Scientist: How does a nanobody grip a surface where hydrophobic side chains lie among charged ones, spread over helices and loops? That is the problem posed by this DUF2007 domain-containing protein from Gammaproteobacteria.

The target sequence is MKLVYTHESKILVDSVRLLLEENGISTTLRNEFSSSAVGELSPIDTWPEVWVDEHSYLRATKVIDAMNSQIEERAWRCSGCGEENEATFEICWNCLKERVE

The starting nanobody, our initial reference, is QVQLVESGGGSVQAGGSLRLSCAASGVTIILYNMGWFRQAPGKQREFVAAILAFYGNTYYADSVKGRFTITRDNAKNTMYLQMDSLKPEDTAVYYCNAQRRDVDGERYNYWGQGTQVTVSS

Predicted complex (target, then binder):
Amino acid sequence: MKLVYTHESKILVDSVRLLLEENGISTTLRNEFSSSAVGELSPIDTWPEVWVDEHSYLRATKVIDAMNSQIEERAWRCSGCGEENEATFEICWNCLKERVE
Amino acid sequence: QVQLVESGGGSVQAGGSLRLSCAASGVTIILYNMGWFRQAPGKQREFVAAILAFYGNTYYADSVKGRFTITRDNAKNTMYLQMDSLKPEDTAVYYCNAQRRDVDGERYNYWGQGTQVTVSS
């Protein structure tokens, strides 16, 4: 088993586990209750953790990198109408044209 | 099979409130950008509100800011739109939308069948 993802946000950790499972990668959660039960500073080693078997590690890393890239994307401009759209939207808010980039 | 089922539409007087629900199956909504769009008769479908995958950041069309609130319940796999201070111009069919891009770059865009909202003066 190798650690593939940890974050102070339980919602992100849960999202990563569900995303990996959707991609056929079995996961194990560790520390899933530490952050919700502690009212003090949250050192990294108390954060919820997603673990995978070693044979799945590289594939899991690729899935997580794609997720992180989507979260970090900038707003985009529709090629059909010029409207600015939020980074993760796949269709234009104004004209419903599919994103081309 | 992906299915998005809207409910909670109906008729209300101006100034009233409605709550729309979008129950999803075949998708896990925390992994999707979820949204509400609307289409009035003779008009193009327009954006209303969105709640993004993962963190759940929210966005609203200017025409509904301060009046509408989008939320999701990941345990029930259901998205909601609370609509307060309704105006006649909010009259439309409201559509649930789920969209994302997967790790391989494949795009997904799903629509519900819509629910009618009618706001009388």

Colleague: Initially, CDR1 meets a target helix around L19, CDR2 and the framework cover the target's F89 and W93, and CDR3 reaches its glutamates. Numbering is sequential along each chain, without an antibody scheme. All structures and binding outcomes here are computed, not measured.

Scientist: What does A50D+D102E+R107G do, across CDR2 and CDR3?

Colleague: It is predicted to weaken binding greatly, and no reliable pose emerges. In the reference, A50 touches target F89, R107 pairs with target E90, and D102 only grazes target Q70. Burying an acid or losing the salt bridge could each be costly.

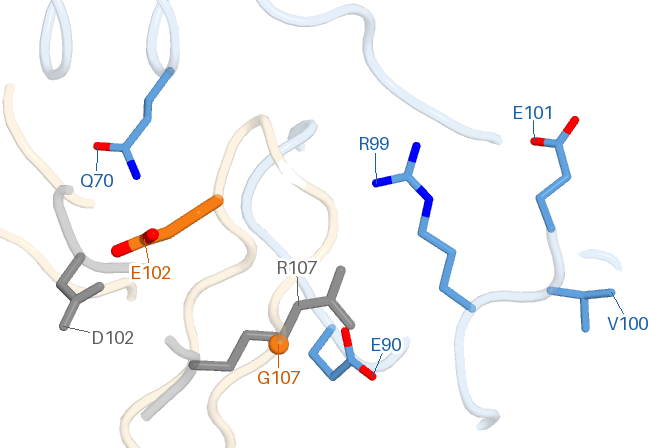
R107G and D102E near target Q70, E90 and R99, with old side chains gray, new ones orange and target residues blue. Only one of the repeated predictions is pictured each time, with dashes for its possible hydrogen bonds; the discussion ignores those that don't recur across predictions.

Scientist: And T28W+Y55S, in CDR1 and CDR2?

Colleague: The pair is predicted to be tolerated, scoring about level, so the reference stays. Tryptophan rests on target L18, which threonine scarcely reached, while serine gives up tyrosine's contact with target L12. These effects may cancel, or both may be minor.

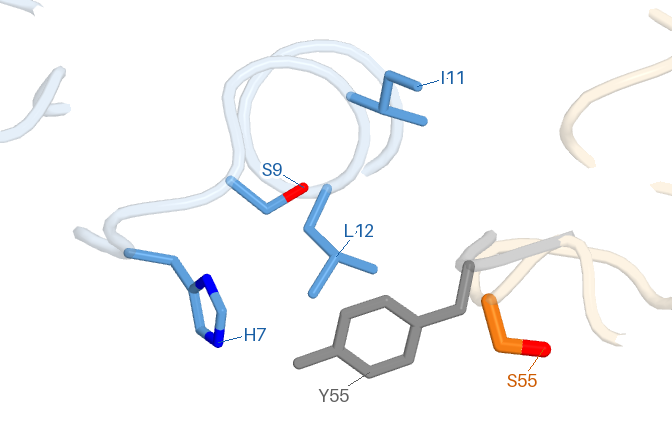
Y55S beside target I11 and L12.

Scientist: What about L31F+A50G+L52P in those same loops?

Colleague: That candidate scores far below the reference, with no trustworthy pose. L31 normally lies against target S15, L18 and L19, and A50 and L52 against target F89. Phenylalanine might crowd the helix, while glycine and proline could disturb CDR2.

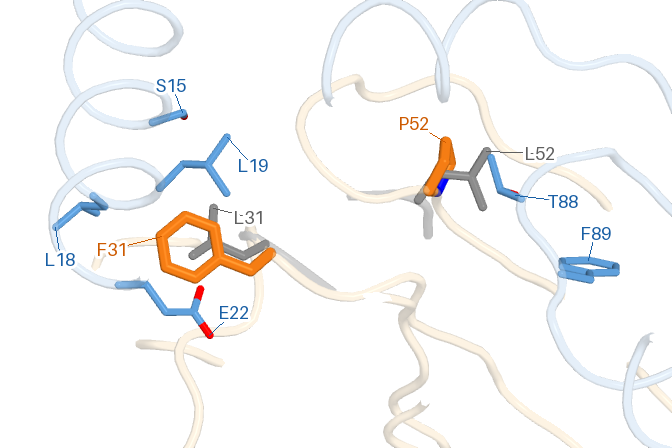
L31F and L52P near target L18, L19 and F89.

Scientist: Suppose we take L31R+L52T?

Colleague: It is predicted to be severely damaging, and the pose is uncertain. Both leucines cover hydrophobic target residues, L19 and F89 respectively, which a charged or smaller polar side chain probably suits less well.

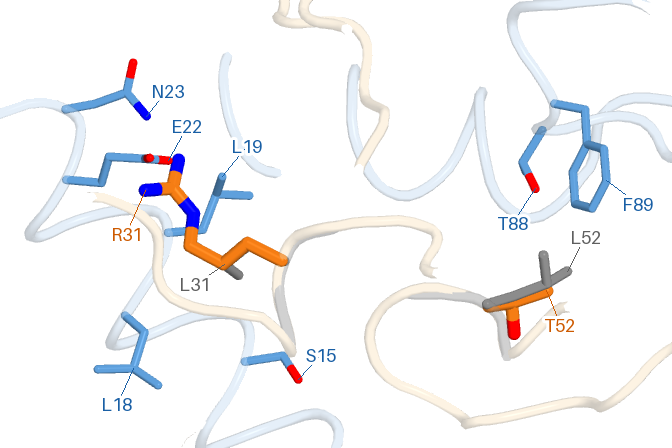
L31R and L52T, overlaid on the earlier pose, near target L19 and F89.

Scientist: How does Q99N+V103H fare in CDR3?

Colleague: It is predicted to strengthen binding greatly and becomes the reference. The shorter N99 keeps a hydrogen bond to the target's E90 backbone, loses the one to I91, and meets F89. H103 retains valine's contact with target V63 but leaves A66. Binder N33 and F37 also reach F89, suggesting a snugger fit around that ring, though neither mutation can take sole credit.

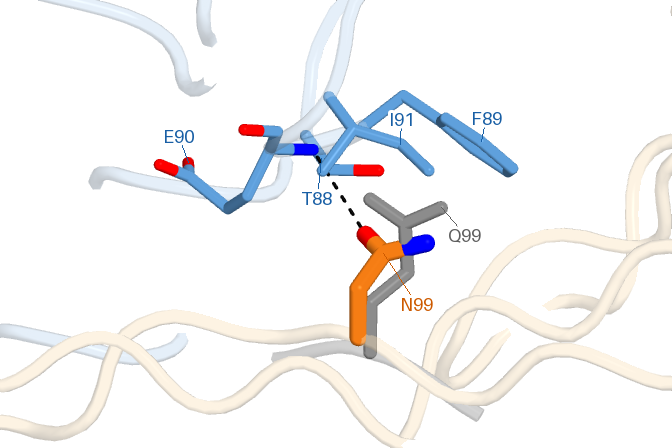
Q99N beside target F89, E90 and I91.

Scientist: What comes of A50V+R101E, in CDR2 and CDR3?

Colleague: Predicted binding weakens sharply, leaving no dependable pose. Binder R101 forms salt bridges with target E73 and E90, so glutamate would likely be repelled. Valine may also crowd target F89.

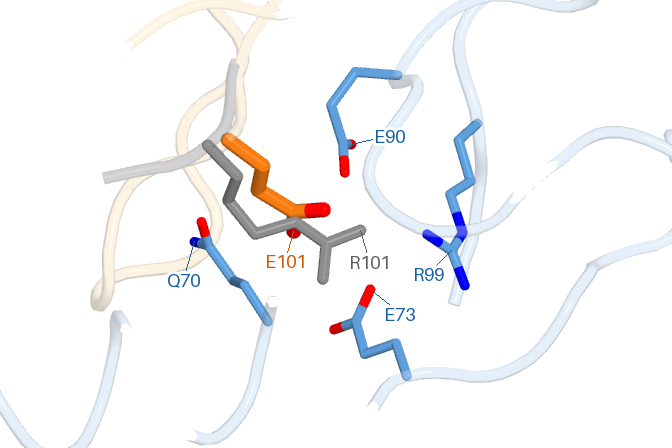
R101E, overlaid on the earlier pose, near target E73 and E90.

Scientist: And I30F+L52R+Y55L, in CDR1 and CDR2?

Colleague: This scores far below the reference and cannot be placed reliably. The original residues touch target S15, F89, and L12 with I71, respectively. Added bulk at the helix or charge beside F89 could be responsible.

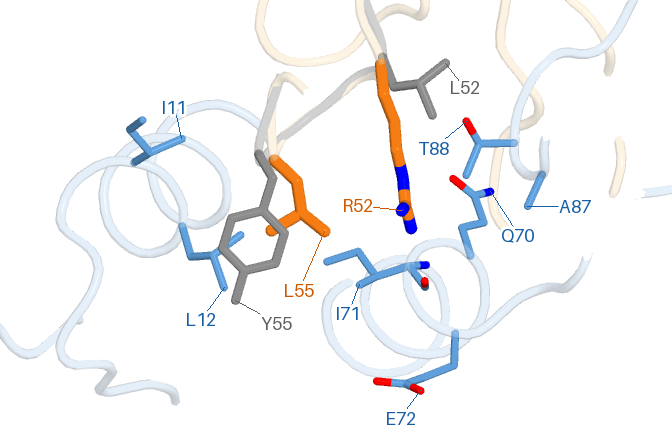
L52R and Y55L, overlaid on the earlier pose, near target L12, I71 and T88.

Scientist: Where does R100E+D102T in CDR3 land?

Colleague: Far below the reference in the predictions, without a credible pose. Binder R100 pairs with target E22, and reversing its charge would put acid against acid. That seems likelier to matter than replacing D102, which hardly meets the target.

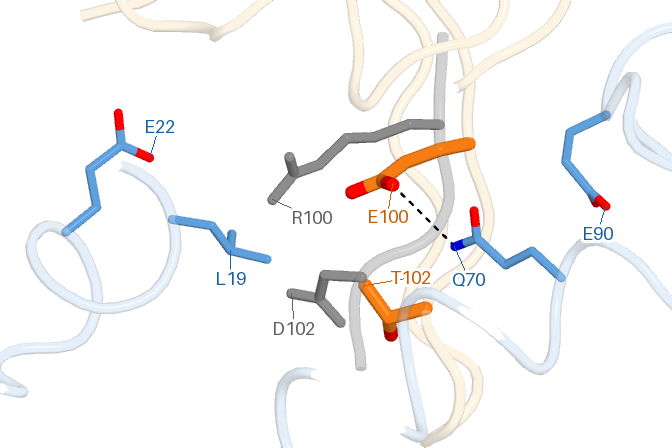
R100E and D102T near target E22 and Q70.

Scientist: What happens with Y55L+D102N+R107Q, across CDR2 and CDR3?

Colleague: The combination is predicted to be advantageous and becomes the reference. L55 keeps the contact with target L12 but leaves I71. Q107 replaces the salt bridge to target E90 with hydrogen bonds and touches target E98. N102 makes no lasting contact, although removing an acid may help near this acidic surface.

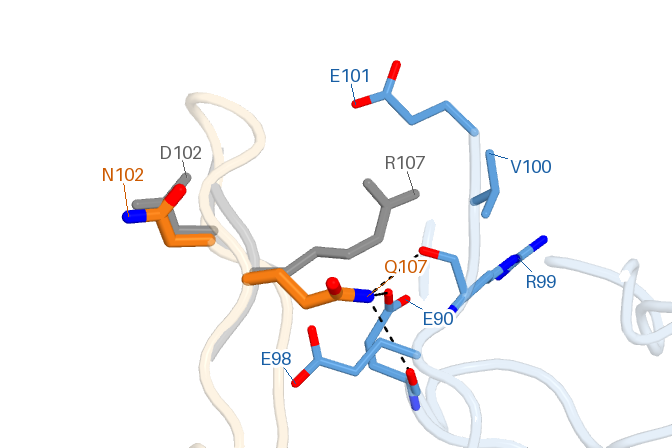
R107Q and D102N near target E90, E98 and R99.

Scientist: Then N33G+Q107R, in CDR1 and CDR3?

Colleague: It scores above the reference and is carried forward. R107 restores the salt bridge with target E90. Glycine surrenders asparagine's hydrogen bonds to target T88, while binder F37 gains target W93. Perhaps the vacated space lets neighbours settle, but the restored charge could also explain the gain.

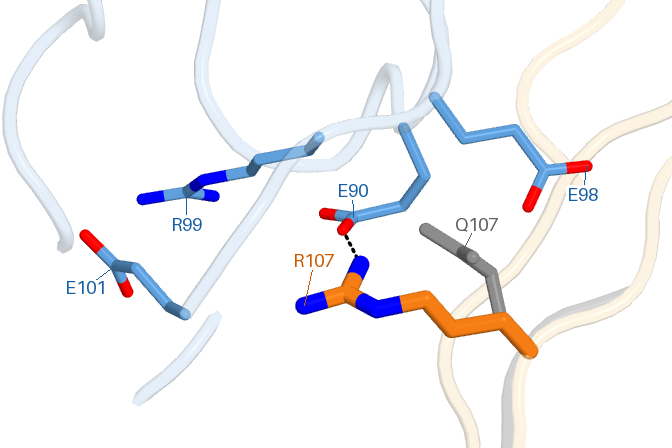
Q107R near target E90 and R99.

Scientist: What about A53P+N99Q, in CDR2 and CDR3?

Colleague: It is predicted to be highly damaging. Proline presses on target T88, which alanine only brushed, and glutamine regains the hydrogen bond to the target's I91 backbone. Yet binder F37 loses target F89, so the larger residues may be displacing useful packing.

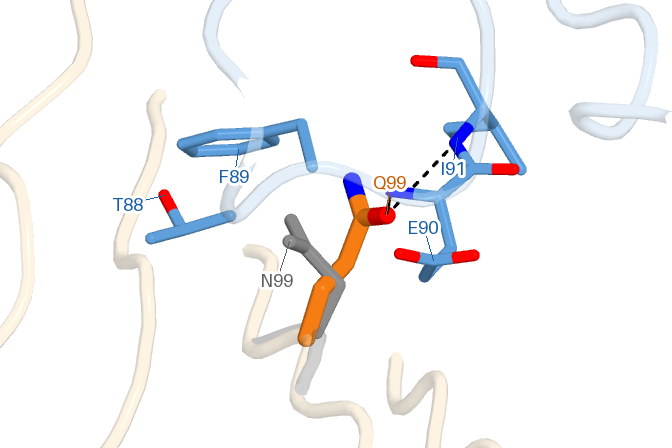
N99Q beside target F89, E90 and I91.

Scientist: And L52R+N99E, in those loops too?

Colleague: That is predicted to weaken binding substantially. R52 leaves target F89 for a salt bridge with E86 and backbone bonds to Q70 and I71. E99 adds a bond to the target's I91 backbone but brings negative charge near E90. Binder F37 again loses F89, and the new polar contacts apparently do not compensate.

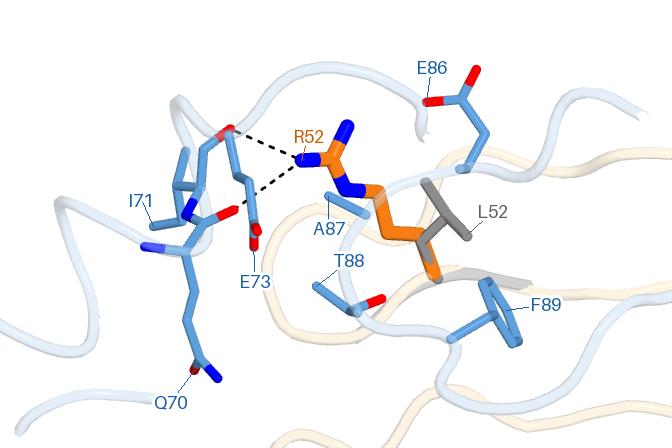
L52R near target Q70, I71, E86 and F89.

Scientist: How do the CDR1 and CDR2 reversions G33N+L55Y compare?

Colleague: They score below the reference. N33 recovers its hydrogen bonds to target T88, and Y55 reaches target I71 again. However, binder A50 loses target W93 and binder L52 loses target E86, hinting at a less favorable seating of CDR2.

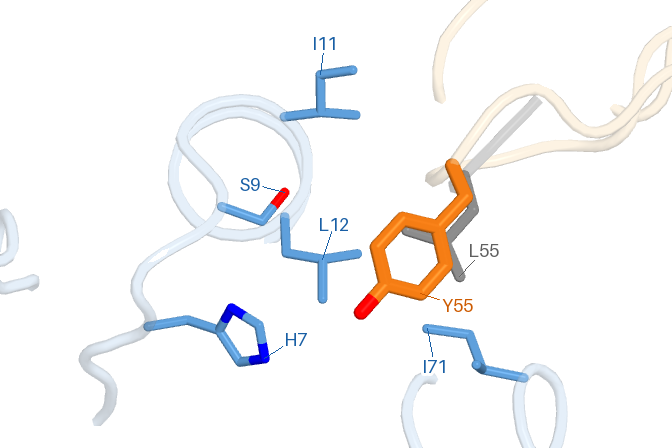
L55Y near target L12 and I71.

Scientist: What does I30L+F54L do, in CDR1 and CDR2?

Colleague: Binding is predicted to weaken. L30 adds target D14 to its S15 contact, while L54 keeps target M67 and I71 but loses T88. The aromatic ring may fill that space better, though its effect is not isolated.

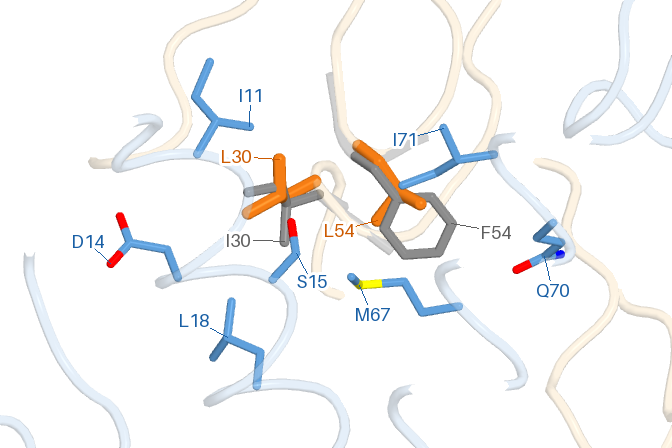
F54L and I30L near target D14, S15, M67 and I71.

Scientist: And A53V+R101G, in CDR2 and CDR3?

Colleague: The candidate scores far below the reference. Glycine forfeits arginine's salt bridges to target E73 and E90 and its backbone bond to Q70, a plausible cause. Valine also leans on target T88, as proline did, and binder F54 again loses that contact.

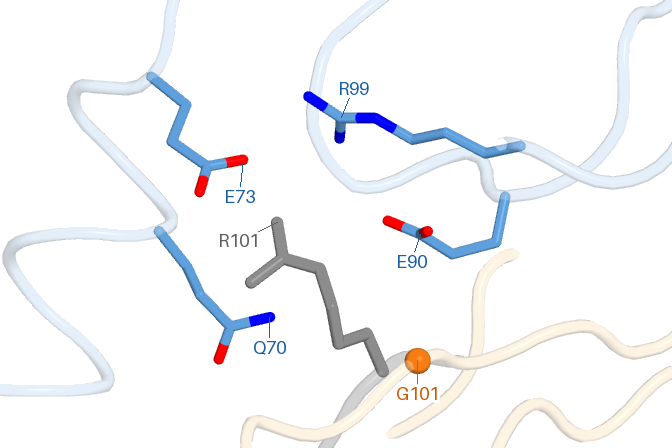
R101G near target Q70, E73 and E90.

Scientist: How about G33N+H103V, in CDR1 and CDR3?

Colleague: It is predicted to be damaging. Valine regains target A66 but cannot make histidine's hydrogen bond to target N23. N33 bonds to target T88, and once more binder A50 and L52 lose their respective contacts with target W93 and E86. That recurrence suggests glycine helps CDR2 settle.

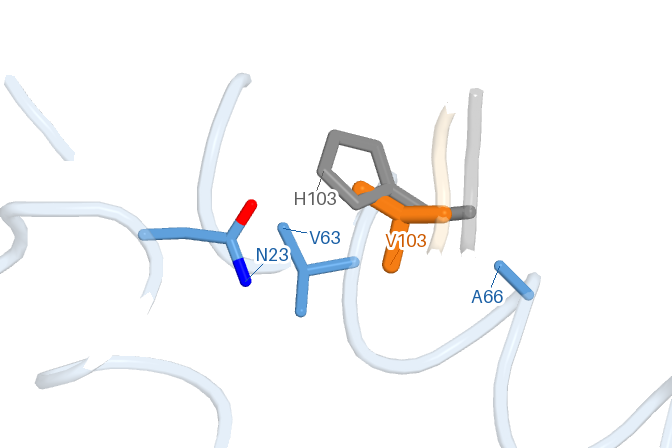
H103V near target N23, V63 and A66.

Scientist: What of R100E+H103S+R107K, all in CDR3?

Colleague: Together they are predicted to weaken binding. E100 loses the salt bridge to target E22, and serine drops the bonding to target N23 and packing on V63. Lysine bonds to the target's R99 backbone but no longer pairs with E90, so positive charge alone may not suffice.

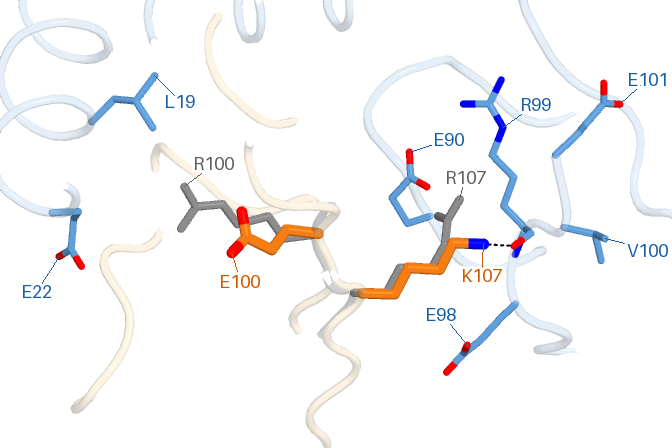
R107K and R100E near target E22, E90 and R99.

Scientist: Which design comes out best overall?

Colleague: The one carrying N33G+Y55L+Q99N+D102N+V103H, with R107 restored. It scores far above the start and has a confidently modelled interface.

Its sequence is QVQLVESGGGSVQAGGSLRLSCAASGVTIILYGMGWFRQAPGKQREFVAAILAFLGNTYYADSVKGRFTITRDNAKNTMYLQMDSLKPEDTAVYYCNANRRNHDGERYNYWGQGTQVTVSS

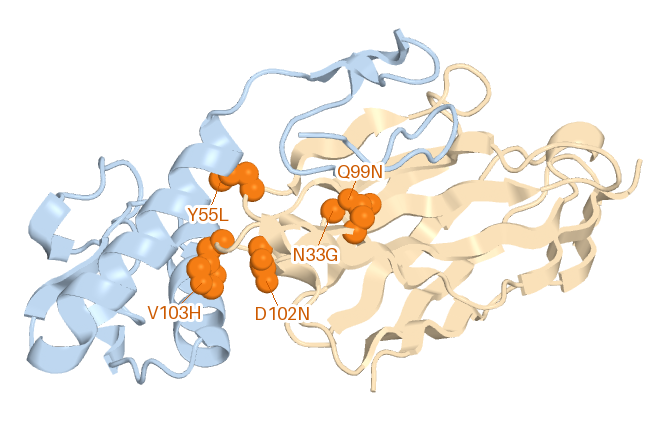
The final complex, with the target pale blue, the binder pale orange and side chains differing from the start as orange spheres.

Scientist: So what does this target want from a binder?

Colleague: Mutations came in groups, so individual preferences are inferences. The predictions favor hydrophobic cover for target F89, W93 and L96, supplied by binder F37, F47, W111, a small A50 and L52. On the target's helices, they favor binder L31 against L19, L55 against L12, and an aromatic F54 against M67 and I71.

They also favor arginines at binder positions 100, 101 and 107, facing target E22, E73 and E90. The preferred design has glycine at 33, a short amide at 99, neutral asparagine at 102, and histidine at 103 reaching target N23 and V63.

They argue against acids at binder positions 99 to 101, charge beside target F89, and extra bulk at binder positions 50 and 53. Added hydrogen bonds seem a poor trade when they cost packing around the target's aromatic rings.